User: How does a nanobody grip a site made mostly of loops, where acidic and basic side chains lie near hydrophobic ones? The target is an HNH endonuclease, possibly just one domain.

Target: MPPDVKFCYTCDSDEPHRPLTGKEKAWLKNRTGRRNVDEFLMCKAPSCRNVRTGFNKRPFDPVIRVPLPD

Starting nanobody: QVQLVESGGGLVQPGRSLRLSCAASGYTIGDHYLAWYRQAPGKQRELVASILSDGNTEYADSVKGRFTISRDNGKNTVYLQMNSLKPEDTAVYYCNVNNLPYWGQGTQVTVSS

Predicted structure:
């Protein structure tokens, strides 16, 4: 299956997105207080890392960017 | 190992209904994110319906009011009820669980007179 290209709100363009890794999910759960964050996809554009769901272009206000791993 | 088996597709006339099923094994669907996608020949796969982790459902504009996504946790199965089918709904339909990179073979839906 080809990469999942979706509109990125912060890039203002269509960009490839990917699911979060387990560590990224753990971070996002802690950051948001959510029990489950599986619906979120992360923008793969350089330096972006903004998140959206399949239909919701802007699930967070202010926007949340998933940190780079150390 | 996660396996997804889609079924319930077929050839139907416009205006008719179909109910798709997606049986999951090797993974408990629970309250995780669930989705149906479809892919028509020569087109990219598109998201059709989803159940979010909070239980809310969302739909593509082209299917709102006609399609309903649901789940039965006792059967570990995701459903897509498709009413008032149109030729534009012709596609192979795939389910997805938890945005995992596992896909079944899909089930063909063909809407033609």
């Amino acid at each position: 299956m080809p990469p999942d290209v979706k509109f990125c709100y912060t890039c203002d363009s269509d960009e490839p997105h990917r699911p979060l890794t387990g560590k990224e999910k753990a971070w996002l759960k802690n950051r948001t207080g959510r029990r489950n964050v599986d619906e979120f996809l992360m923008c793969k554009a350089p330096s972006c890392r903004n998140v959206r769901t399949g239909f919701n272009k802007r699930p967070f206000d202010p926007v949340i960017r998933v940190p780079l791993p150390d | 190992q996660v396996q997804l088996v889609e079924s319930g597709g077929g050839l139907v006339q416009p205006g008719r209904s179909l109910r798709l099923s997606c049986a999951a094994s090797g993974y408990t669907i629970g309250d995780h994110y669930l989705a149906w996608y479809r892919q028509a020949p020569g087109k990219q796969r598109e998201l059709v319906a989803s159940i979010l982790s909070d239980g809310n459902t969302e739909y593509a504009d082209s299917v709102k009011g006609r399609f309903t996504i649901s789940r039965d946790n006792g059967k570990n199965t995701v459903y897509l009820q498709m009413n008032s089918l149109k030729p534009e709904d012709t596609a192979v339909y795939y389910c997805n669980v938890n945005n995992l990179p596992y896909w079944g073979q899909g089930t063909q839906v063909t809407v033609s007179s």

Advisor: It has to accommodate the charges while covering the hydrophobic groups. Initially, the binder's CDR loops gather around target Asp38 and Glu39, while binder Leu47, Glu58 and Ala60 cover target Phe55. All structures and binding changes here are computed, with no confirming measurement. Numbering is sequential along each chain, not by an antibody scheme.

User: Does a candidate with Leu52 to Arg and Asn99 to Thr hold the target more tightly?

Advisor: Seemingly not; its predicted grip loosens greatly. Binder Leu52 in CDR2 rests on target Glu39, while Asn99 in CDR3 touches target Pro19 and Leu41 and hydrogen-bonds to the target's Asp38 backbone. The candidate cannot be placed reliably, and neither replacement can be blamed alone.

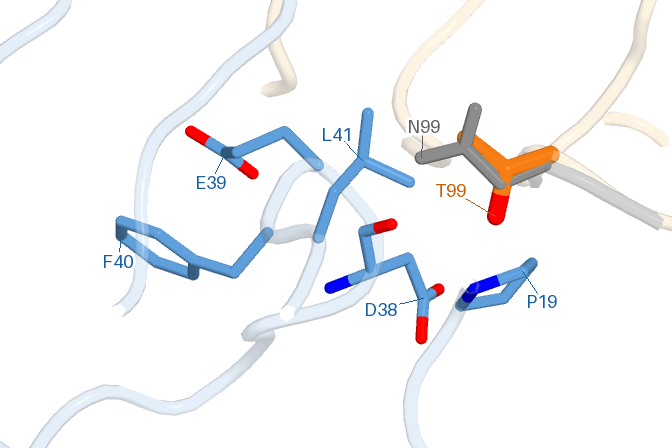
Asn99 to Thr overlaid on the earlier pose, with the old side chain gray, the new orange, and target residues including Pro19, Asp38 and Leu41 blue. These views use one predicted model apiece and draw its polar contacts as dashes; the text follows the consensus of the predictions, so the two can differ.

User: If the binder carried Tyr59 to Phe, would binding get stronger?

Advisor: No, predicted binding stays about the same. Either ring only grazes target Phe55, so the hydroxyl seems unimportant. The starting design remains the incumbent, the best so far.

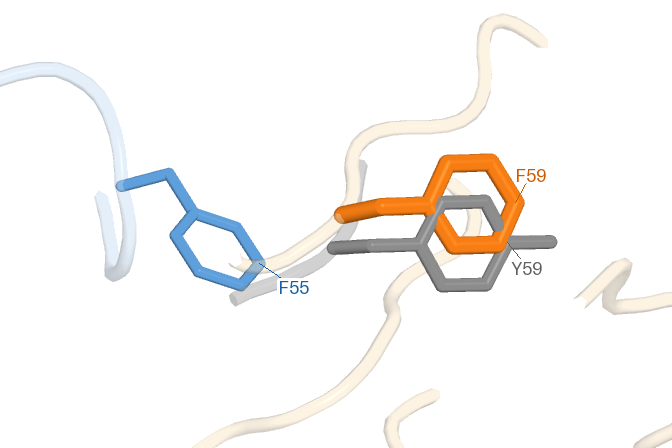
Tyr59 to Phe beside target Phe55.

User: Is binding diminished with Ser53 to Gly and Asn98 to Arg?

Advisor: No, it is predicted to be enhanced, and both replacements enter the incumbent. Gly53 gives up serine's contacts with target Asn36 but hydrogen-bonds to target Glu39 through its backbone. Arg98 trades a hydrogen bond to target Lys25 for a salt bridge with target Asp38. That pairing may outweigh the nearby lysine's like charge and contacts lost by binder His32 and Asn99, though neither replacement is isolated.

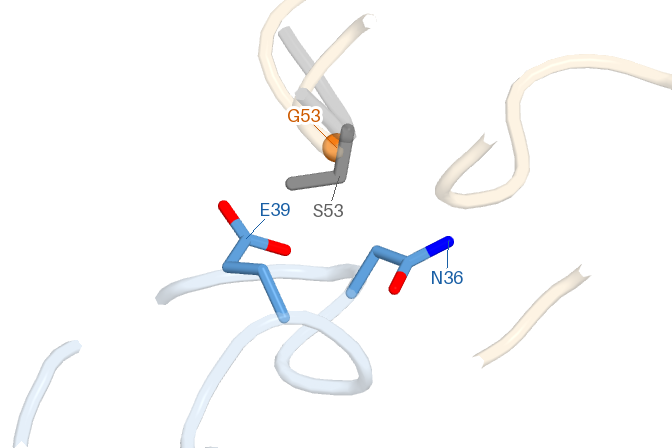
Ser53 to Gly beside target Asn36 and Glu39.

User: Do Leu52 to Phe and Asn99 to Ser reduce affinity?

Advisor: Yes, predicted affinity drops sharply. The original residues meet target Glu39 and the target's Asp38 backbone, but no trustworthy pose shows what their successors do.

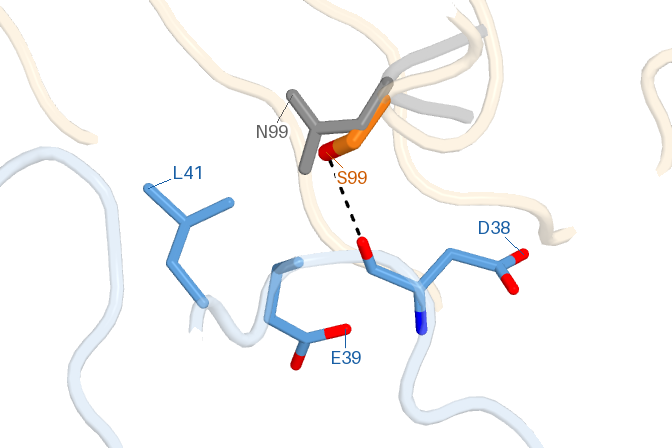
Asn99 to Ser with target Asp38, Glu39 and Leu41.

User: Do Leu52 to Ile and Glu58 to Thr tighten the hold?

Advisor: Seemingly not; the modelled hold is far looser. Branching near the backbone might disturb the original packing on target Glu39 and Phe55, respectively, but the new arrangement is uncertain.

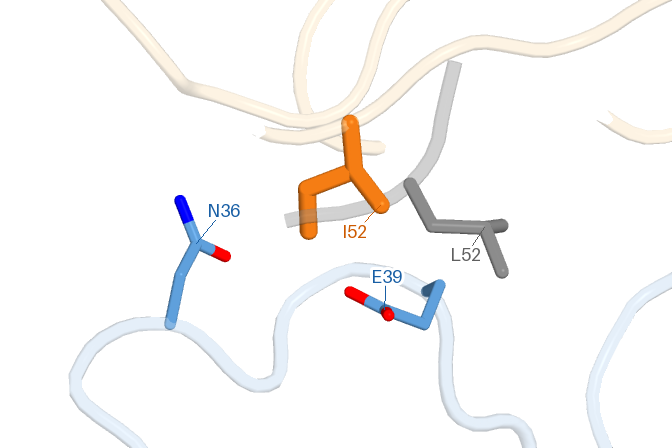
Leu52 to Ile overlaid on the earlier pose, near target Asn36 and Glu39.

User: Would Tyr59 to Phe with Asn99 to Ser strengthen binding?

Advisor: No, it is expected to weaken. Phe59 still brushes target Phe55, and Ser99 keeps the hydrogen bond to the target's Asp38 backbone. Phe59's earlier neutrality points toward serine, although the contacts do not explain the loss.

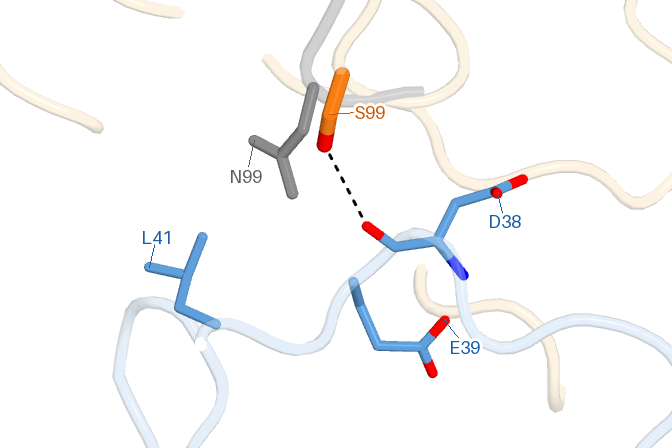
Asn99 to Ser near target Asp38, Glu39 and Leu41.

User: Is binding diminished with Tyr33 to Arg and Glu58 to Leu?

Advisor: Yes, greatly, in the prediction. Tyr33 in CDR1 lies against target Asp38 and Glu39, and Glu58 against target Phe55. Arginine near acids and leucine near a ring sound compatible, yet no dependable pose emerges.

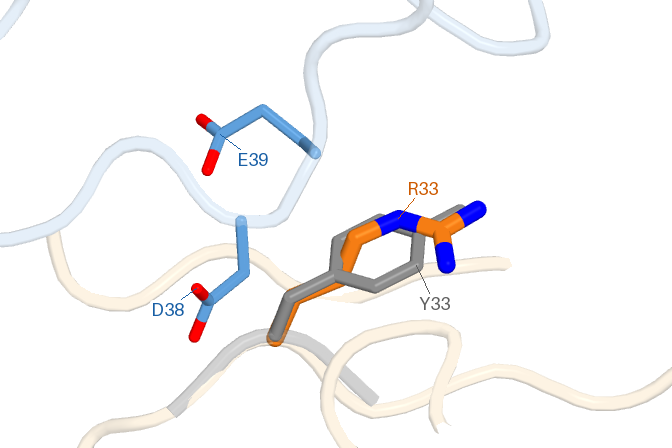
Tyr33 to Arg overlaid on the earlier pose, near target Asp38 and Glu39.

User: Do Leu52 to His and Arg98 to Asn reduce affinity?

Advisor: Yes, computed affinity decreases. His52 still touches target Glu39, but Asn98 cannot form the salt bridge with target Asp38. Binder His32, Gly53 and Ala60 also lose contacts, and binder Glu58 approaches the like charge of target Glu39, so the cost may be distributed.

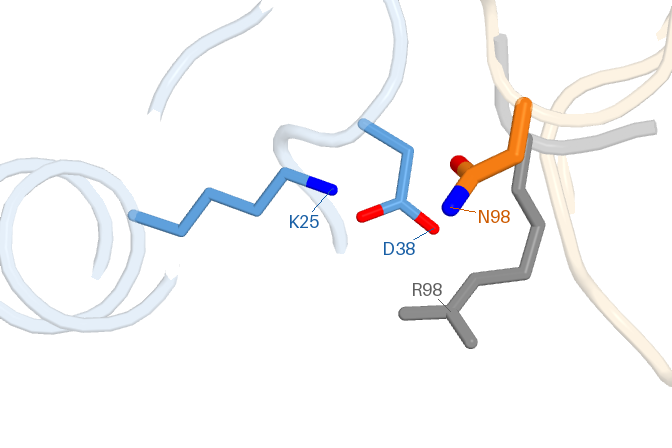
Arg98 to Asn with target Lys25 and Asp38.

User: Does the Ser50 to Asp candidate hold on more tightly?

Advisor: Seemingly yes; its predicted grip tightens, making it the incumbent. Serine at this CDR2 position scarcely reaches target Phe55, whereas aspartate sits against it. The extra reach plausibly helps, as no new salt bridge appears.

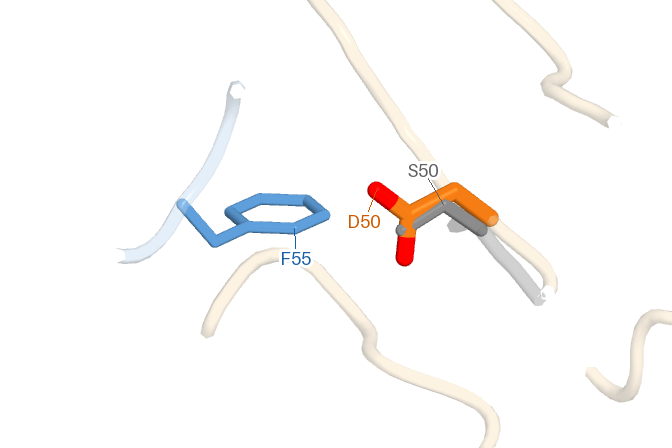
Ser50 to Asp beside target Phe55.

User: Would Asn99 to Ile with Pro101 to Glu strengthen binding?

Advisor: Yes, predicted binding gets stronger, and both join the incumbent. Ile99 hydrogen-bonds backbone to backbone with target Asp38 and nestles against target Asp38, Glu39 and Leu41. Where proline makes no steady contact, Glu101 touches target Pro19 and forms a salt bridge with target Lys25. Binder Asp31 and His32 gain hydrogen bonds, although Arg98 loses its salt bridge. Hydrophobic packing, charge pairing or both could be responsible.

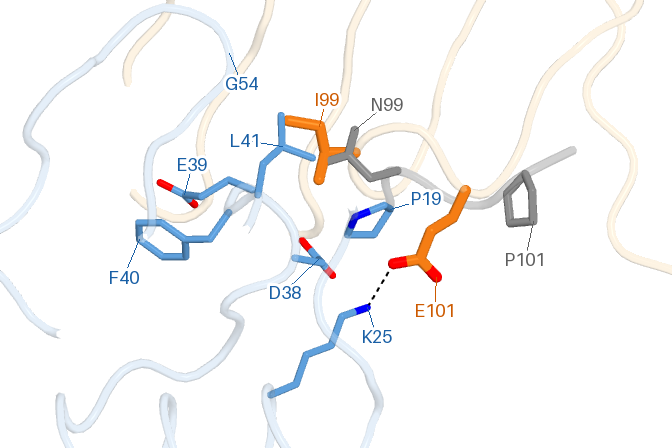
Asn99 to Ile and Pro101 to Glu with target Pro19, Lys25, Asp38, Glu39 and Leu41.

User: Is binding diminished with Tyr59 to Trp and Ile99 to Tyr?

Advisor: Yes, modelled binding is much diminished. Trp59 still only skims target Phe55. Tyr99 reaches target Pro19 and bonds to the target's Glu39 backbone, but forfeits the backbone bond with target Asp38. Binder Tyr33, Leu100 and Glu101 lose contacts too, suggesting that the bulkier ring unsettles its neighbours.

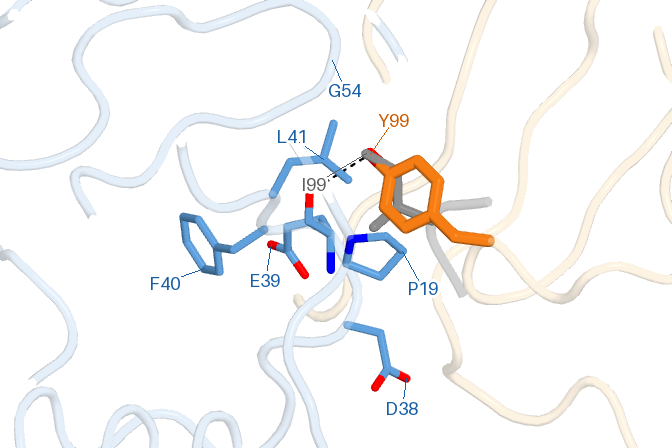
Ile99 to Tyr with target Pro19, Asp38, Glu39 and Leu41.

User: Do Glu58 to Tyr and Leu100 to Val reduce affinity?

Advisor: Yes, predicted affinity falls steeply. Glu58 lies on target Phe55, and Leu100 on target Asp4 and Leu41. Tyrosine might crowd, or valine fall short, but without a reliable pose these are guesses.

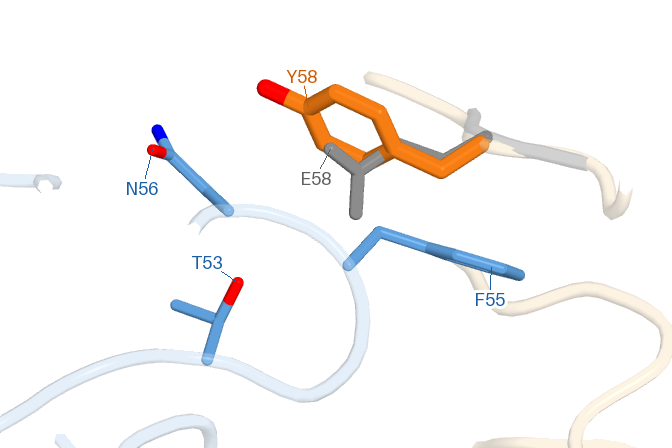
Glu58 to Tyr overlaid on the earlier pose, near target Thr53, Phe55 and Asn56.

User: Do Tyr33 to Ala and Gly53 to Arg tighten the grip?

Advisor: Seemingly not; the computed grip is far weaker. Alanine removes the ring covering target Asp38 and Glu39, while arginine adds bulk where glycine bonds to target Glu39. No convincing complex shows which matters.

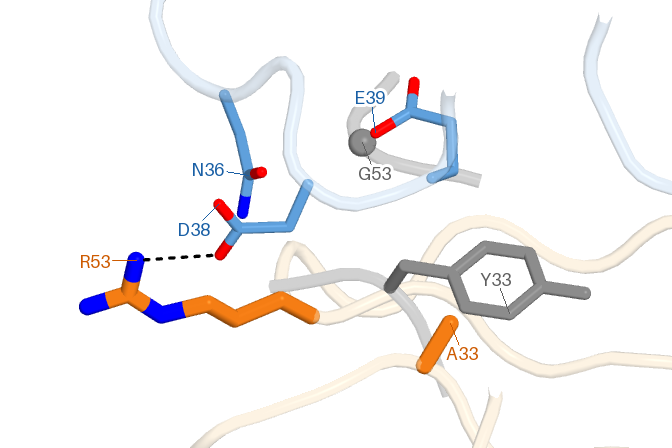
Tyr33 to Ala and Gly53 to Arg with target Asn36, Asp38 and Glu39.

User: Would Leu52 to Lys alone strengthen binding?

Advisor: No, it is predicted to weaken greatly. Lysine still touches target Glu39 but forms no salt bridge, and hydrogen bonds vanish from binder Gly53 to target Glu39 and from binder Asp31 to target Asn36. Leucine's shape apparently matters more here than an opposite charge.

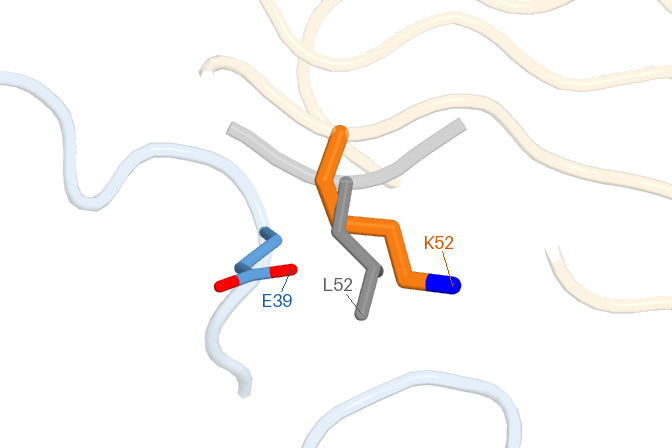
Leu52 to Lys beside target Glu39.

User: Is binding diminished with Gly53 to Tyr?

Advisor: No, predicted binding is about level, and the incumbent stays. Tyrosine keeps the backbone bond to target Glu39, lies along target Arg34, Arg35 and Asn36, and hydrogen-bonds to the target's Arg35 backbone. There seems to be room, but the added contacts bring no evident gain.

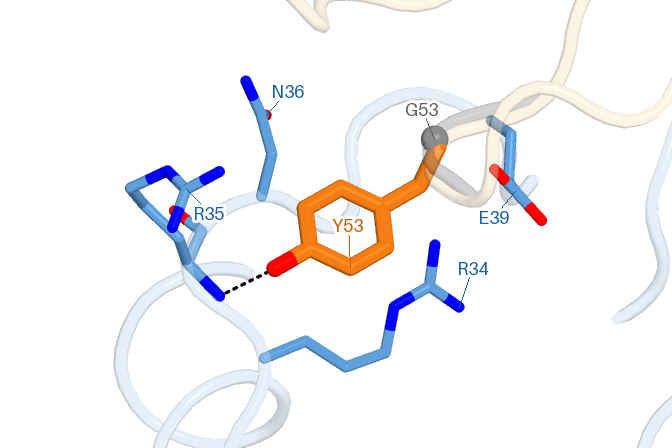
Gly53 to Tyr with target Arg34, Arg35, Asn36 and Glu39.

User: Do Glu58 to Phe and Tyr59 to Val reduce affinity?

Advisor: Yes, expected affinity decreases greatly. In the incumbent, Glu58 presses on target Phe55 and Tyr59 hardly meets it. Ring stacking is conceivable, but the candidate has no credible pose to support it.

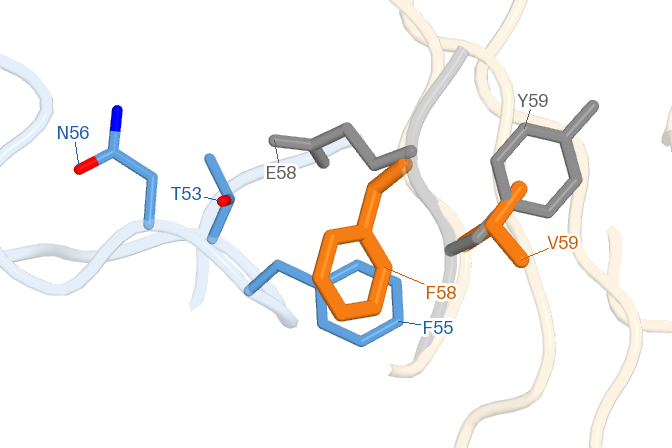
Glu58 to Phe and Tyr59 to Val overlaid on the earlier pose, near target Thr53, Phe55 and Asn56.

User: Which design comes out best?

Advisor: The one carrying Ser50 to Asp, Ser53 to Gly, Asn98 to Arg, Asn99 to Ile and Pro101 to Glu. Its interface is confidently modelled, and its predicted binding is far better than the starting design's.

Final nanobody: QVQLVESGGGLVQPGRSLRLSCAASGYTIGDHYLAWYRQAPGKQRELVADILGDGNTEYADSVKGRFTISRDNGKNTVYLQMNSLKPEDTAVYYCNVRILEYWGQGTQVTVSS

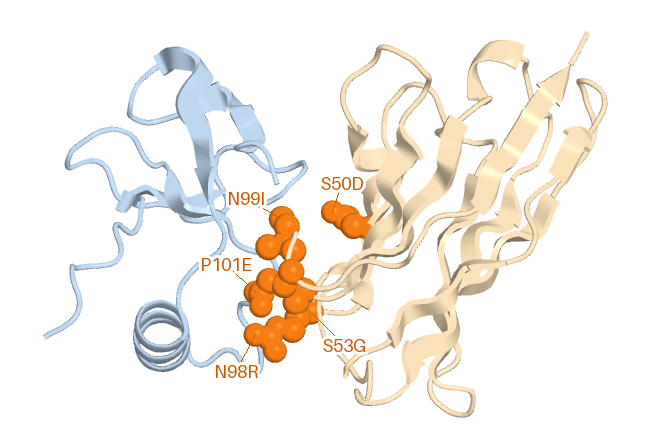
The final complex, with the target pale blue, the binder pale orange and changed side chains as orange spheres.

User: What does this target want from a binder?

Advisor: Around target Asp38 and Glu39, the predictions favor close packing and backbone hydrogen bonds, supplied by the binder's aromatic Tyr33 and aliphatic Leu52 and Ile99, with Leu100 alongside on target Leu41. Binder position 53 accepts glycine or tyrosine. They also favor binder acids Asp31 and Glu101 facing target Arg35 and Lys25, and a cover for target Phe55 made of binder Leu47, Asp50, Glu58 and Ala60. Binder Arg98 stays against target Asp38, its separate contribution unresolved.

The predictions discourage lysine at binder position 52 and, less certainly, serine, threonine or tyrosine at 99. Every candidate replacing binder Tyr33, Glu58 or Leu100 fares far worse, though always with a second replacement. Overall, they favor preserving these fitted side chains over swapping them for a seemingly better match of charge or hydrophobicity.